# Reading a Nanobody Interface on the PAC1 Receptor

How does a small protein hold a surface that is greasy in the middle and charged at its edges? That is the problem posed here by the pituitary adenylate cyclase-activating polypeptide type I receptor from humans, a hormone receptor also called PAC1. The site combines an exposed strand with oily side chains, a nearby patch where a helix meets a lysine-bearing loop, and a rim with polar and acidic groups. A binder has to bury grease against grease and still satisfy the charges and backbone groups around it.

The binder is a nanobody, a single antibody domain that reaches its target mostly through three loops, CDR1 to CDR3. Every structure and every outcome below is computed: a model's own scoring of the interface stands in for binding, and nothing has been measured in a laboratory.

Target sequence: MGSMAHSDGIFKKEQAMCLEKIQRANELMGFNDSSPGCPGMWDNITCWKPAHVGEMVLVSCPELFRIFNPDQDMGVVSRNCTEDGWSEPFPHYFDACGFDEYESET

Starting nanobody: QVQLVESGGGLVQPGGSLRLSCAASGFTFGDYVMNWYRQVPGQGLEWVTSITPDGIPRYADSVKGRFTVSRDNPKSTVSLQMNSLKPEDTGVYYCMADDIYAPFDDHWGQGTQVTVSS

In silico complex, binder last:
Amino acid sequence: MGSMAHSDGIFKKEQAMCLEKIQRANELMGFNDSSPGCPGMWDNITCWKPAHVGEMVLVSCPELFRIFNPDQDMGVVSRNCTEDGWSEPFPHYFDACGFDEYESET
Amino acid sequence: QVQLVESGGGLVQPGGSLRLSCAASGFTFGDYVMNWYRQVPGQGLEWVTSITPDGIPRYADSVKGRFTVSRDNPKSTVSLQMNSLKPEDTGVYYCMADDIYAPFDDHWGQGTQVTVSS
């Protein structure tokens, strides 16, 4: 396990990469009053791409989560883009990714 | 290696119908949300419809009741039946596979032109 500074650097890099991807993707979506959408979002686990209202976006569990449960079905988390913004993830990450049965490894 | 090939576009009069098809290869089709987007002249990309791996469709308000999306997972195809076409439906229609493993690296087809004009 690295120092706290090392972990902070990795987290900040992942977030910074996500925010950069989101900015470019948001510019391409062309959201307006006639075609409203949900801007991309970093939720501390997954980088969610932008979507139009009515879309559902699916993302597999992060690779780290999958390593703990190699024999299980691929965990998938979804969010709906609604007129009120992004829905909560479904299932919740804990339930979808099977992480709770094992301690984190690094 | 991943390929999406759209077909079925063409010229049609207002009120007419077209059926678009998208043939996919190079990935596990049944795990992907499949999408149709369109590029309307003078506007950005517009989402048209999506269909989940298990066949649940979603539609943009502008096409609800006129368009029907379907998929055939064994044949790795997604189709878009477009009825009651209007001039504002004119554009290039793209098939897109929403890559759940690399969400910003979605797979796009080359597009097929749909023109609705008298």

Residues are numbered sequentially along each chain, not by an antibody scheme. In the starting model, the nanobody's I100, in CDR3, lies on the target's L58 and V59, while its F104 fills the patch formed by the target's K21, I22, A25, C47, W48 and K49. Binder residues D98 and D106 both form salt bridges with target K49. Binder R58, in CDR2, works at the polar rim, near framework residues Y37 and W47. Each mutant below is compared with the running best, which at first is this starting design.

## The polar rim under CDR2

Q: The first mutant is S50R/R58G, both in CDR2. S50 has only slight contact with target E55. R58 hydrogen-bonds through its side chain to the backbone of G54 and to N80, and packs against E55 and M56. How does the pair fare?

A: Predicted affinity falls, and the running best stays as it was. The model gives no reliable placement for either new residue. Glycine has no side chain to replace arginine's contacts, which probably contributes, but the share owed to S50R cannot be separated.

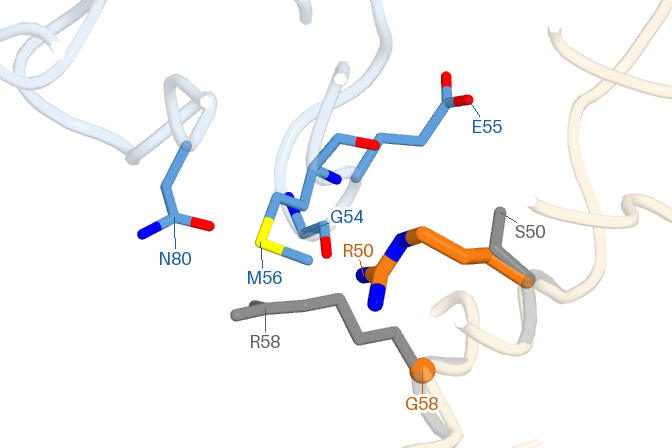
Close-up of S50R/R58G laid onto the earlier design's pose, with old side chains gray, new ones orange, and target residues G54, E55, M56 and N80 blue. Dashes in these pictures mark polar contacts in a single prediction; the description keeps to bonds found in a majority of the models.

Q: R58E/D106Q reverses the charge at the rim and removes one in CDR3. R58 has the contacts just described; D106 pairs with target K49. What follows?

A: Predicted affinity falls sharply, so neither substitution is kept. No trustworthy pose emerges. An acid facing target E55 would be expected to repel it, and neutral glutamine cannot form a salt bridge with K49; either change, or both, could be responsible.

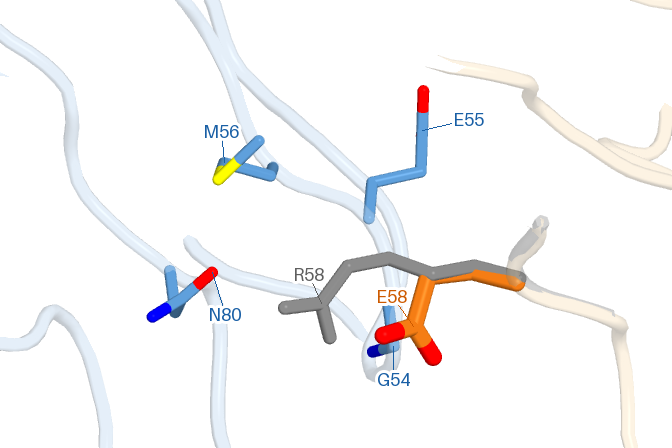
Close-up of R58E, from the mutant R58E/D106Q, laid onto the earlier design's pose, with target residues G54, E55, M56 and N80.

## The CDR3 ridge: strand and lysine patch

Q: I100Y/F104L changes two CDR3 residues. I100 packs on target L58 and V59, and its backbone hydrogen-bonds with S60. F104 covers K21, I22, A25, C47, W48 and K49. Does exchanging shapes at both places help?

A: Predicted affinity rises, and both substitutions are carried forward. Y100 keeps the old contacts and adds packing on S60 and V76, whereas L104 loses A25 and W48. The larger tyrosine may outweigh the smaller leucine, though this mutant alone cannot prove it.

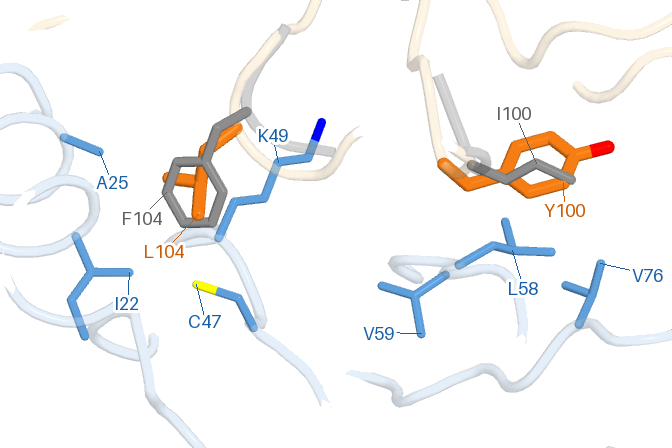
Close-up of I100Y/F104L, with target residues including I22, A25, K49, L58, V59 and V76.

Q: Next comes Y100H/Y101W. Y100 now spans target L58, V59, S60 and V76, with backbone bonds to S60; its neighbor Y101 packs on S60. Can another pair of rings do the same work?

A: Predicted affinity drops by a large margin, and the running best is unchanged. The model does not settle on a dependable arrangement. Histidine is smaller and more polar than tyrosine, which may suit the oily strand less well, but the effect of Y101W is not isolated.

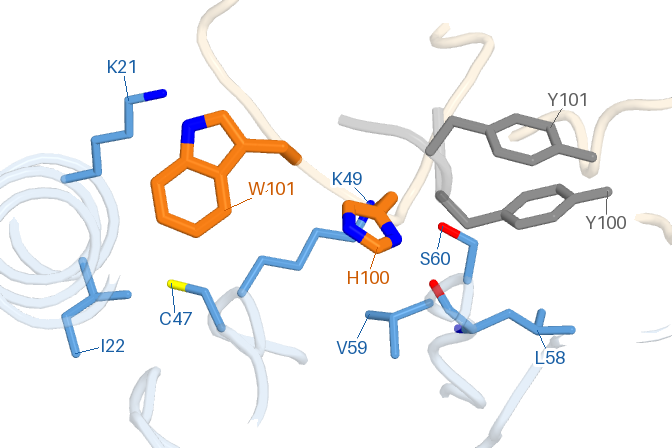
Close-up of Y100H/Y101W laid onto the earlier design's pose, with target residues including L58, V59, S60 and K49.

Q: P103G/L104N strips bulk and grease from the tip of CDR3. P103 grazes target K21, T46, C47 and V59; L104 packs on K21, I22, C47 and K49. What does the patch make of the exchange?

A: It goes badly: predicted affinity falls a long way, and both substitutions are dropped. No clear pose is available to show new contacts. Polar asparagine is probably a poor substitute for leucine beside I22, while the contribution of glycine remains unknown.

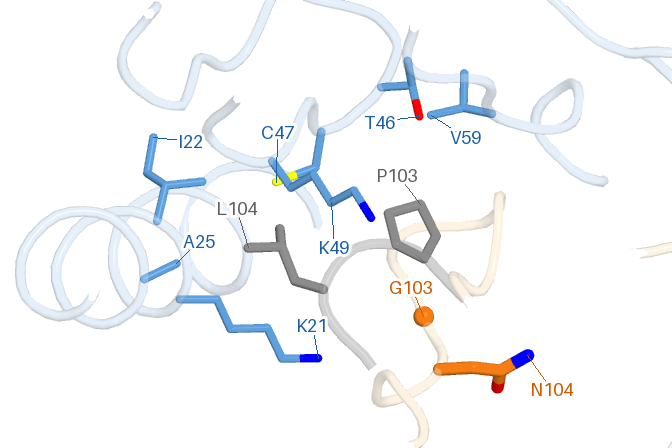
Close-up of P103G/L104N laid onto the earlier design's pose, with target residues including K21, I22, C47, K49 and V59.

Q: Y100F removes a single hydroxyl group from the side chain that packs on target L58, V59, S60 and V76. The ring remains. Is the ring enough?

A: Apparently not in this model, since predicted affinity falls steeply and Y100 stays. The pose is too uncertain to read. The hydroxyl is the only chemical difference, so its polarity seems to matter, yet the modelled contacts of Y100 show no side-chain hydrogen bond that would explain why.

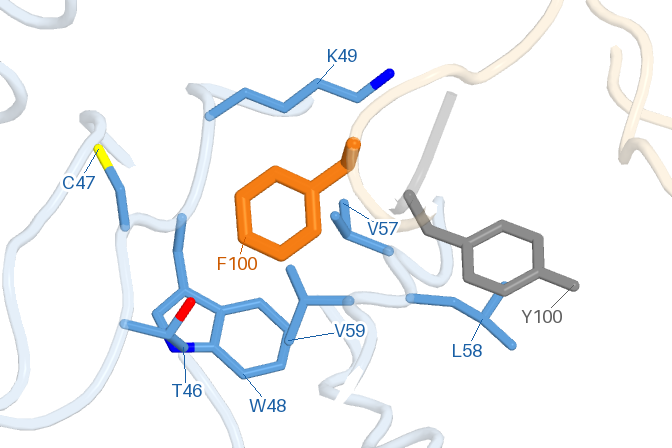
Close-up of Y100F laid onto the earlier design's pose, with target residues including W48, K49, V57, L58 and V59.

Q: P103L swaps one nonpolar residue for another, larger one. P103 has only light contact with target K21, T46, C47 and V59. Does extra grease pay here?

A: Predicted affinity falls heavily, and P103 is retained. The model offers no confident geometry for L103. Such light contacts do not account for so large a loss; one possibility is that CDR3 relies on the stiffness of proline, which leucine lacks.

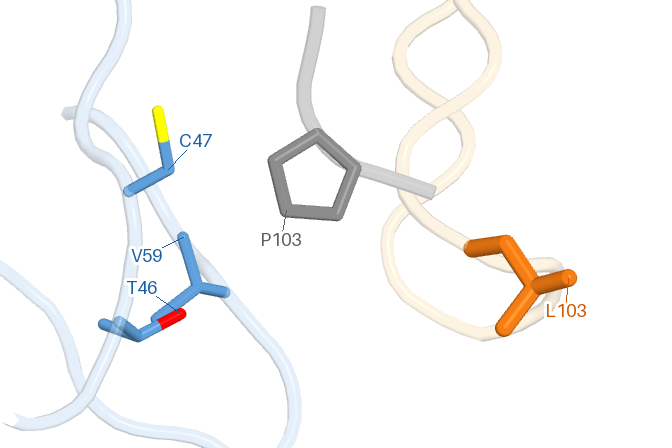
Close-up of P103L laid onto the earlier design's pose, with target residues T46, C47 and V59.

## Back to the rim: R58

Q: R58K keeps the positive charge but changes the group that carries it. R58 hydrogen-bonds to the backbone of target G54 and to N80, and packs on M56. Is charge what counts?

A: Charge alone does not appear to suffice: predicted affinity falls far below that of the running best, which keeps R58. No well-defined pose is found for K58. Lysine has a smaller polar head with fewer hydrogen-bonding groups, so it may be unable to serve both G54 and N80.

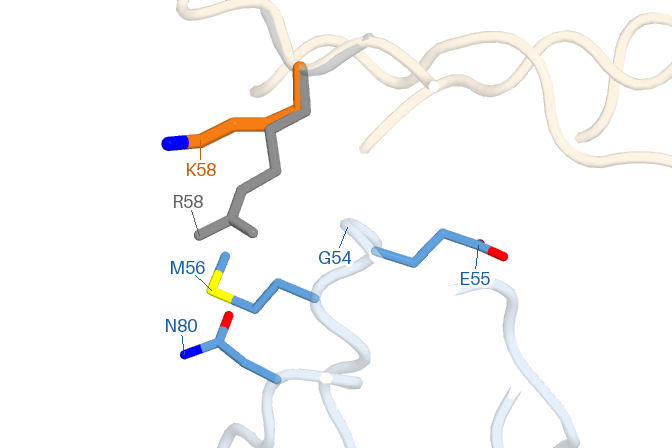
Close-up of R58K laid onto the earlier design's pose, with target residues G54, E55, M56 and N80.

Q: R58S tries a short, neutral, polar side chain in the same place, against the same contacts with target G54, M56 and N80. Could a small hydroxyl be adequate?

A: Again there is a large fall in predicted affinity, and the substitution is not kept. The new residue's contacts cannot be read with confidence. Serine is probably too short to cover what arginine covers.

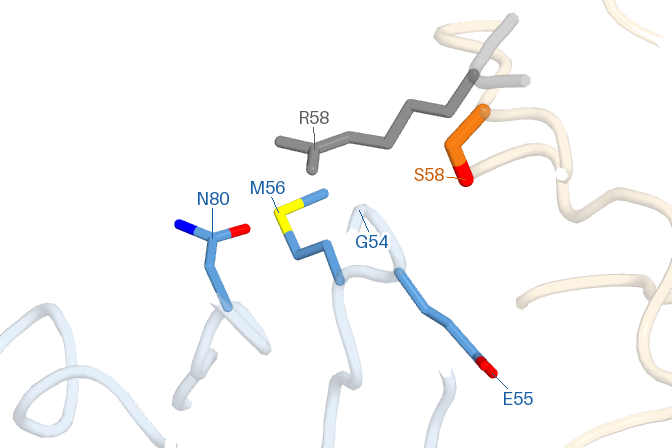
Close-up of R58S, with target residues G54, E55, M56 and N80.

## The lysine patch and the strand

Q: L104F puts an aromatic ring where L104 packs on target K21, I22, C47 and K49. How does the patch respond?

A: Predicted affinity rises, and F104 joins Y100 in the running best. The ring regains A25 and W48 while keeping the other four contacts, and the backbone of binder P103 gains a hydrogen bond to K49. One less welcome change is that binder D61 now sits near target E83, a like charge. The broader aromatic surface probably explains the gain, which also suggests that Y100, not L104, drove the earlier improvement.

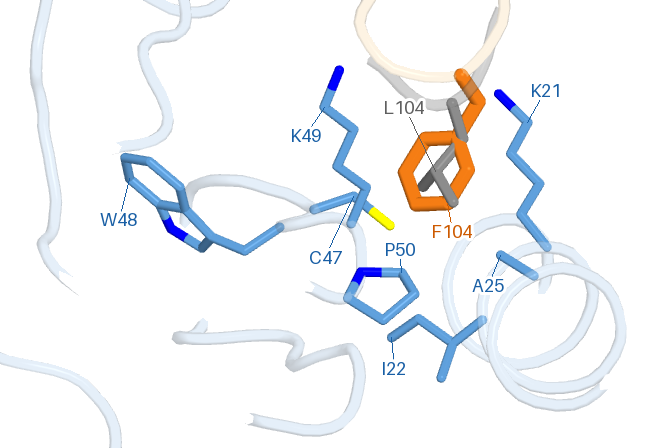
Close-up of L104F, with target residues including K21, I22, A25, C47, W48 and K49.

Q: M96W/F104A adds a ring at one CDR3 position and removes one at another. M96 hardly meets target K49; F104 packs on K21, I22, A25, C47, W48 and K49. Can the new ring compensate?

A: It does not seem to, as predicted affinity falls sharply and the running best stands. Neither residue has a pose worth interpreting. Alanine is much too small to cover the patch as phenylalanine does, a likely cause, although M96W may also do harm.

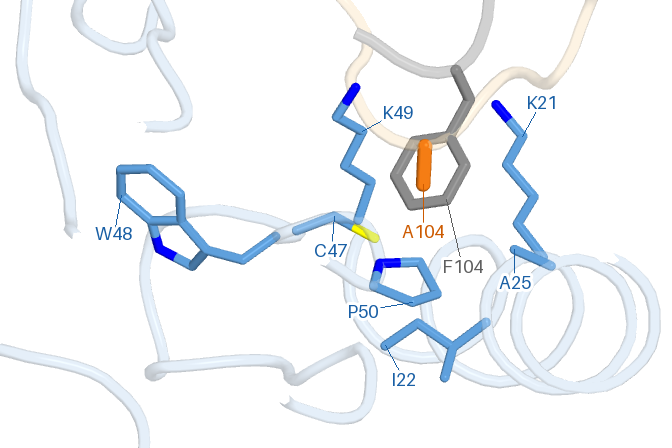
Close-up of F104A, from the mutant M96W/F104A, with target residues including K21, I22, A25, W48 and K49.

Q: Y100V leaves a compact, purely greasy side chain against the strand. Y100 packs on target L58, V59, S60 and V76, and its backbone bonds with S60. Will the oily contacts be enough?

A: Predicted affinity falls by a wide margin, and Y100 remains. V100 still packs on L58 and V59 and keeps the backbone bonds, but loses S60 and V76. Binder V33 gains packing on L58, while backbone bonds disappear from L45 to target L28 and G30, and from P103 to K49. Valine's smaller size is the probable root of the lost packing.

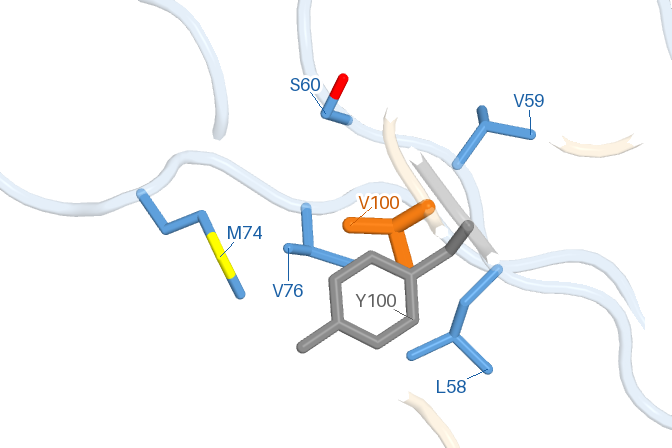
Close-up of Y100V, with target residues L58, V59, S60, M74 and V76.

Q: R58Q/Y100I alters the rim and the ridge together. R58 holds target G54, M56 and N80; Y100 covers L58, V59, S60 and V76. What happens when both are replaced?

A: Predicted affinity again falls far, and neither substitution is carried forward. Q58 makes only faint contact with M56, L58 and S78. I100 packs on V59 and M74 and keeps its backbone bonds to S60. Elsewhere, L45 loses its bond with L28, P103 its bond to K49, and F104 its packing on I22. Uncharged glutamine and ringless isoleucine both look like weaker fits, but their costs are not separable.

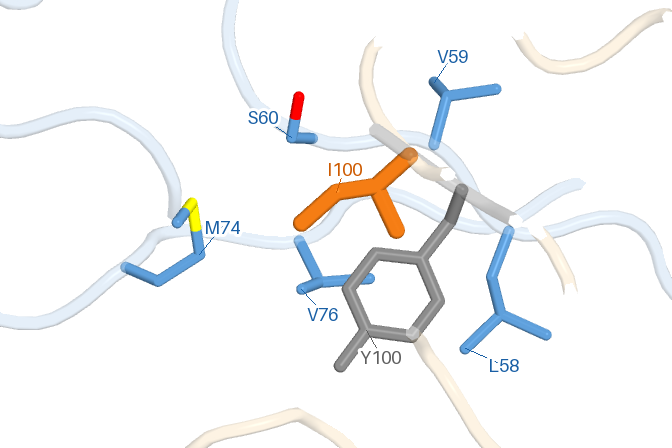
Close-up of Y100I, from the mutant R58Q/Y100I, with target residues L58, V59, S60, M74 and V76.

## CDR2 beside M56

Q: T52Y places a large aromatic residue in CDR2 where T52 has no steady contact with the target. Is there anything for it to reach?

A: There is, according to the model: predicted affinity rises, and Y52 enters the running best. Its side chain hydrogen-bonds to the backbone of target M56 and packs on the same residue. Tyrosine's size and its polar hydroxyl together plausibly account for the gain.

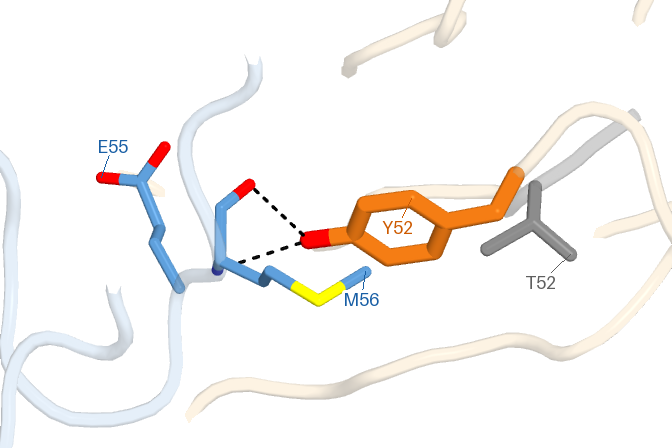
Close-up of T52Y, with target residues E55 and M56.

## CDR3 again: patch, strand and loop edge

Q: F104E offers a negative charge to a patch that contains two lysines. F104 packs on target K21, I22, A25, C47, W48 and K49. Can attraction replace grease?

A: Predicted affinity falls greatly, and F104 is kept. The whole binder shifts, E104 only brushes K21, and the L45 backbone bonds to L28 and G30 are lost. A charged side chain is likely a poor match for the nonpolar part of this patch, even with lysines close by.

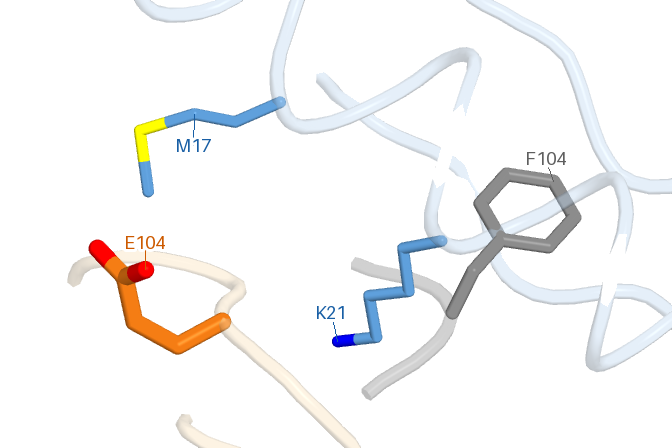
Close-up of F104E, with the old binder laid onto the new pose and target residues M17 and K21.

Q: Y100I/D106E shortens one side chain and lengthens another. Y100 now packs on target L58, V59, S60, M74 and V76, with backbone bonds to S60; D106 forms a salt bridge with K49. Which way does the balance tip?

A: Predicted affinity falls, and the running best is left alone. E106 keeps the salt bridge, but I100 packs only on L58 and retains just part of its backbone bonding with S60. Binder L45 also loses its backbone bonds to L28, G30 and H52. The loss of tyrosine's broad surface is the likelier cause, though the pair leaves some doubt.

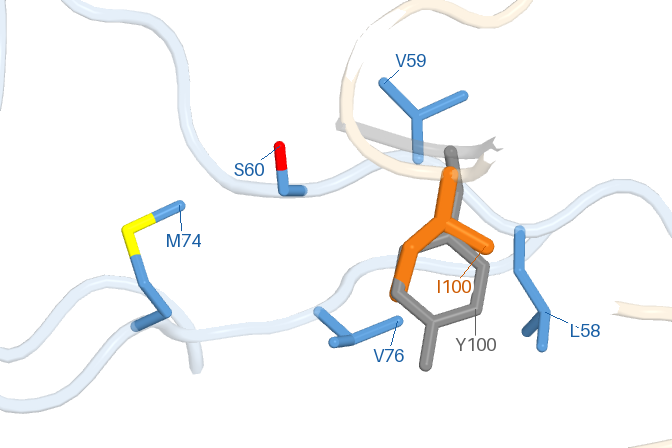
Close-up of Y100I, from the mutant Y100I/D106E, with target residues L58, V59, S60, M74 and V76.

Q: Y101S trims the neighboring tyrosine, which packs on target S60 and M74, down to a small polar residue. How much does that ring contribute?

A: Little that the model can detect: predicted affinity is essentially unchanged, and Y101 stays in the running best. S101 has only a trace of contact with S60, and the backbone of Y100 loses a hydrogen bond to S60. Contacts vanish without a visible penalty, so the ring's packing here may be worth little.

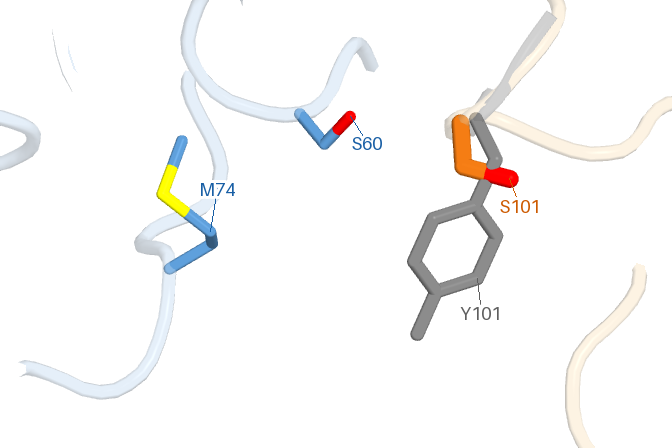
Close-up of Y101S, with target residues S60 and M74.

## CDR2 at M56, once more

Q: Y52I keeps a greasy side chain but gives up the hydroxyl and the ring. Y52 packs on target M56 and hydrogen-bonds to its backbone. Is the packing sufficient?

A: Predicted affinity falls steeply, and Y52 stays. I52 still packs on M56 but has no hydrogen bond to it, and L45 loses its backbone bonds to L28, G30 and H52. Nonpolar isoleucine cannot make the side-chain bond that tyrosine makes, which probably matters.

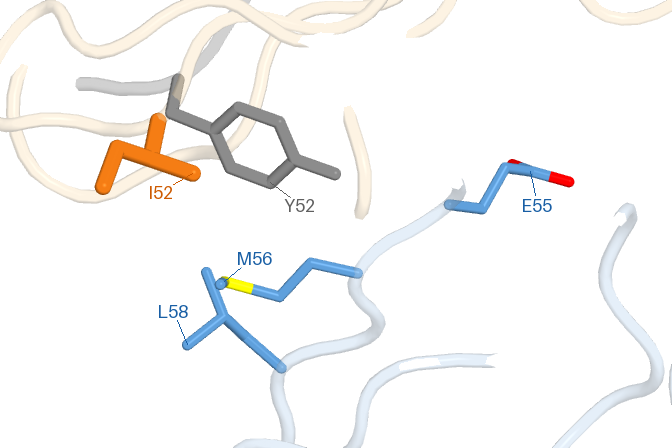
Close-up of Y52I, with target residues E55, M56 and L58.

## The whole interface

The last running best is the overall best. It differs from the starting nanobody by two substitutions, I100Y and T52Y, since position 104 has returned to its original phenylalanine. Its predicted affinity is far above the start's, while confidence in its modelled interface is only moderate.

Final nanobody: QVQLVESGGGLVQPGGSLRLSCAASGFTFGDYVMNWYRQVPGQGLEWVTSIYPDGIPRYADSVKGRFTVSRDNPKSTVSLQMNSLKPEDTGVYYCMADDYYAPFDDHWGQGTQVTVSS

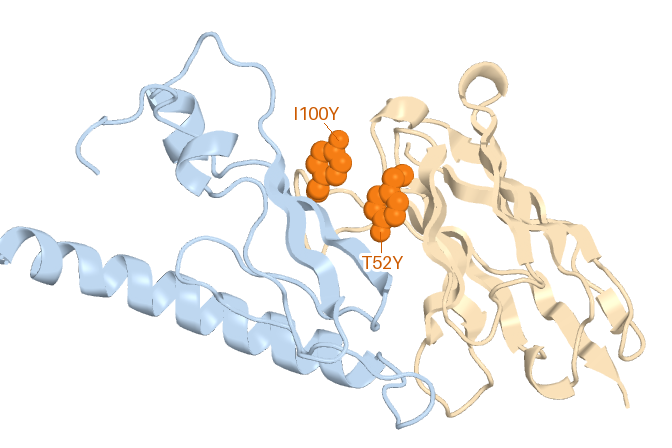
The whole final complex, target pale blue and binder pale orange, with the side chains that differ from the start shown as orange spheres.

## What this target wants from a binder

Along the target's strand, the predictions favor tyrosine at binder position 100, where it spans L58, V59, S60, M74 and V76. Phenylalanine and valine each cost a great deal alone, so both breadth and the hydroxyl seem to count, even if the hydroxyl's role is unexplained. Isoleucine and histidine also did poorly, but only alongside other substitutions.

In the patch around K21, I22 and W48, position 104 favors a large aromatic residue. Phenylalanine outdoes leucine, and glutamate fails badly despite the nearby lysines. Alanine and asparagine fared no better, each with a second change present. Next door, P103 is best left alone, since leucine there is costly for reasons the contacts do not show.

At the rim, position 58 favors arginine, which reaches G54, M56 and N80. Lysine and serine both fail on their own, so neither positive charge nor polarity is enough. Glycine, glutamate and glutamine point the same way, with the doubt that comes from paired substitutions. At position 52, a tyrosine that can both pack on M56 and bond to its backbone is favored over threonine or isoleucine.

An acid at position 106 suits K49: glutamate keeps the salt bridge that aspartate makes, though neither replacement there was tried alone. D98 pairs with the same lysine but was never varied. Position 101 looks tolerant, at least of serine. The L45 backbone bonds also merit watching, because they are wholly or partly lost in several of the weaker mutants, whether as cause or as symptom.

Overall, the predictions favor broad aromatic side chains on the greasy areas, with polar groups where the target's backbone can be reached. They advise against trimming those rings, placing a charge in the patch at position 104, or assuming that a similar residue will do the same job.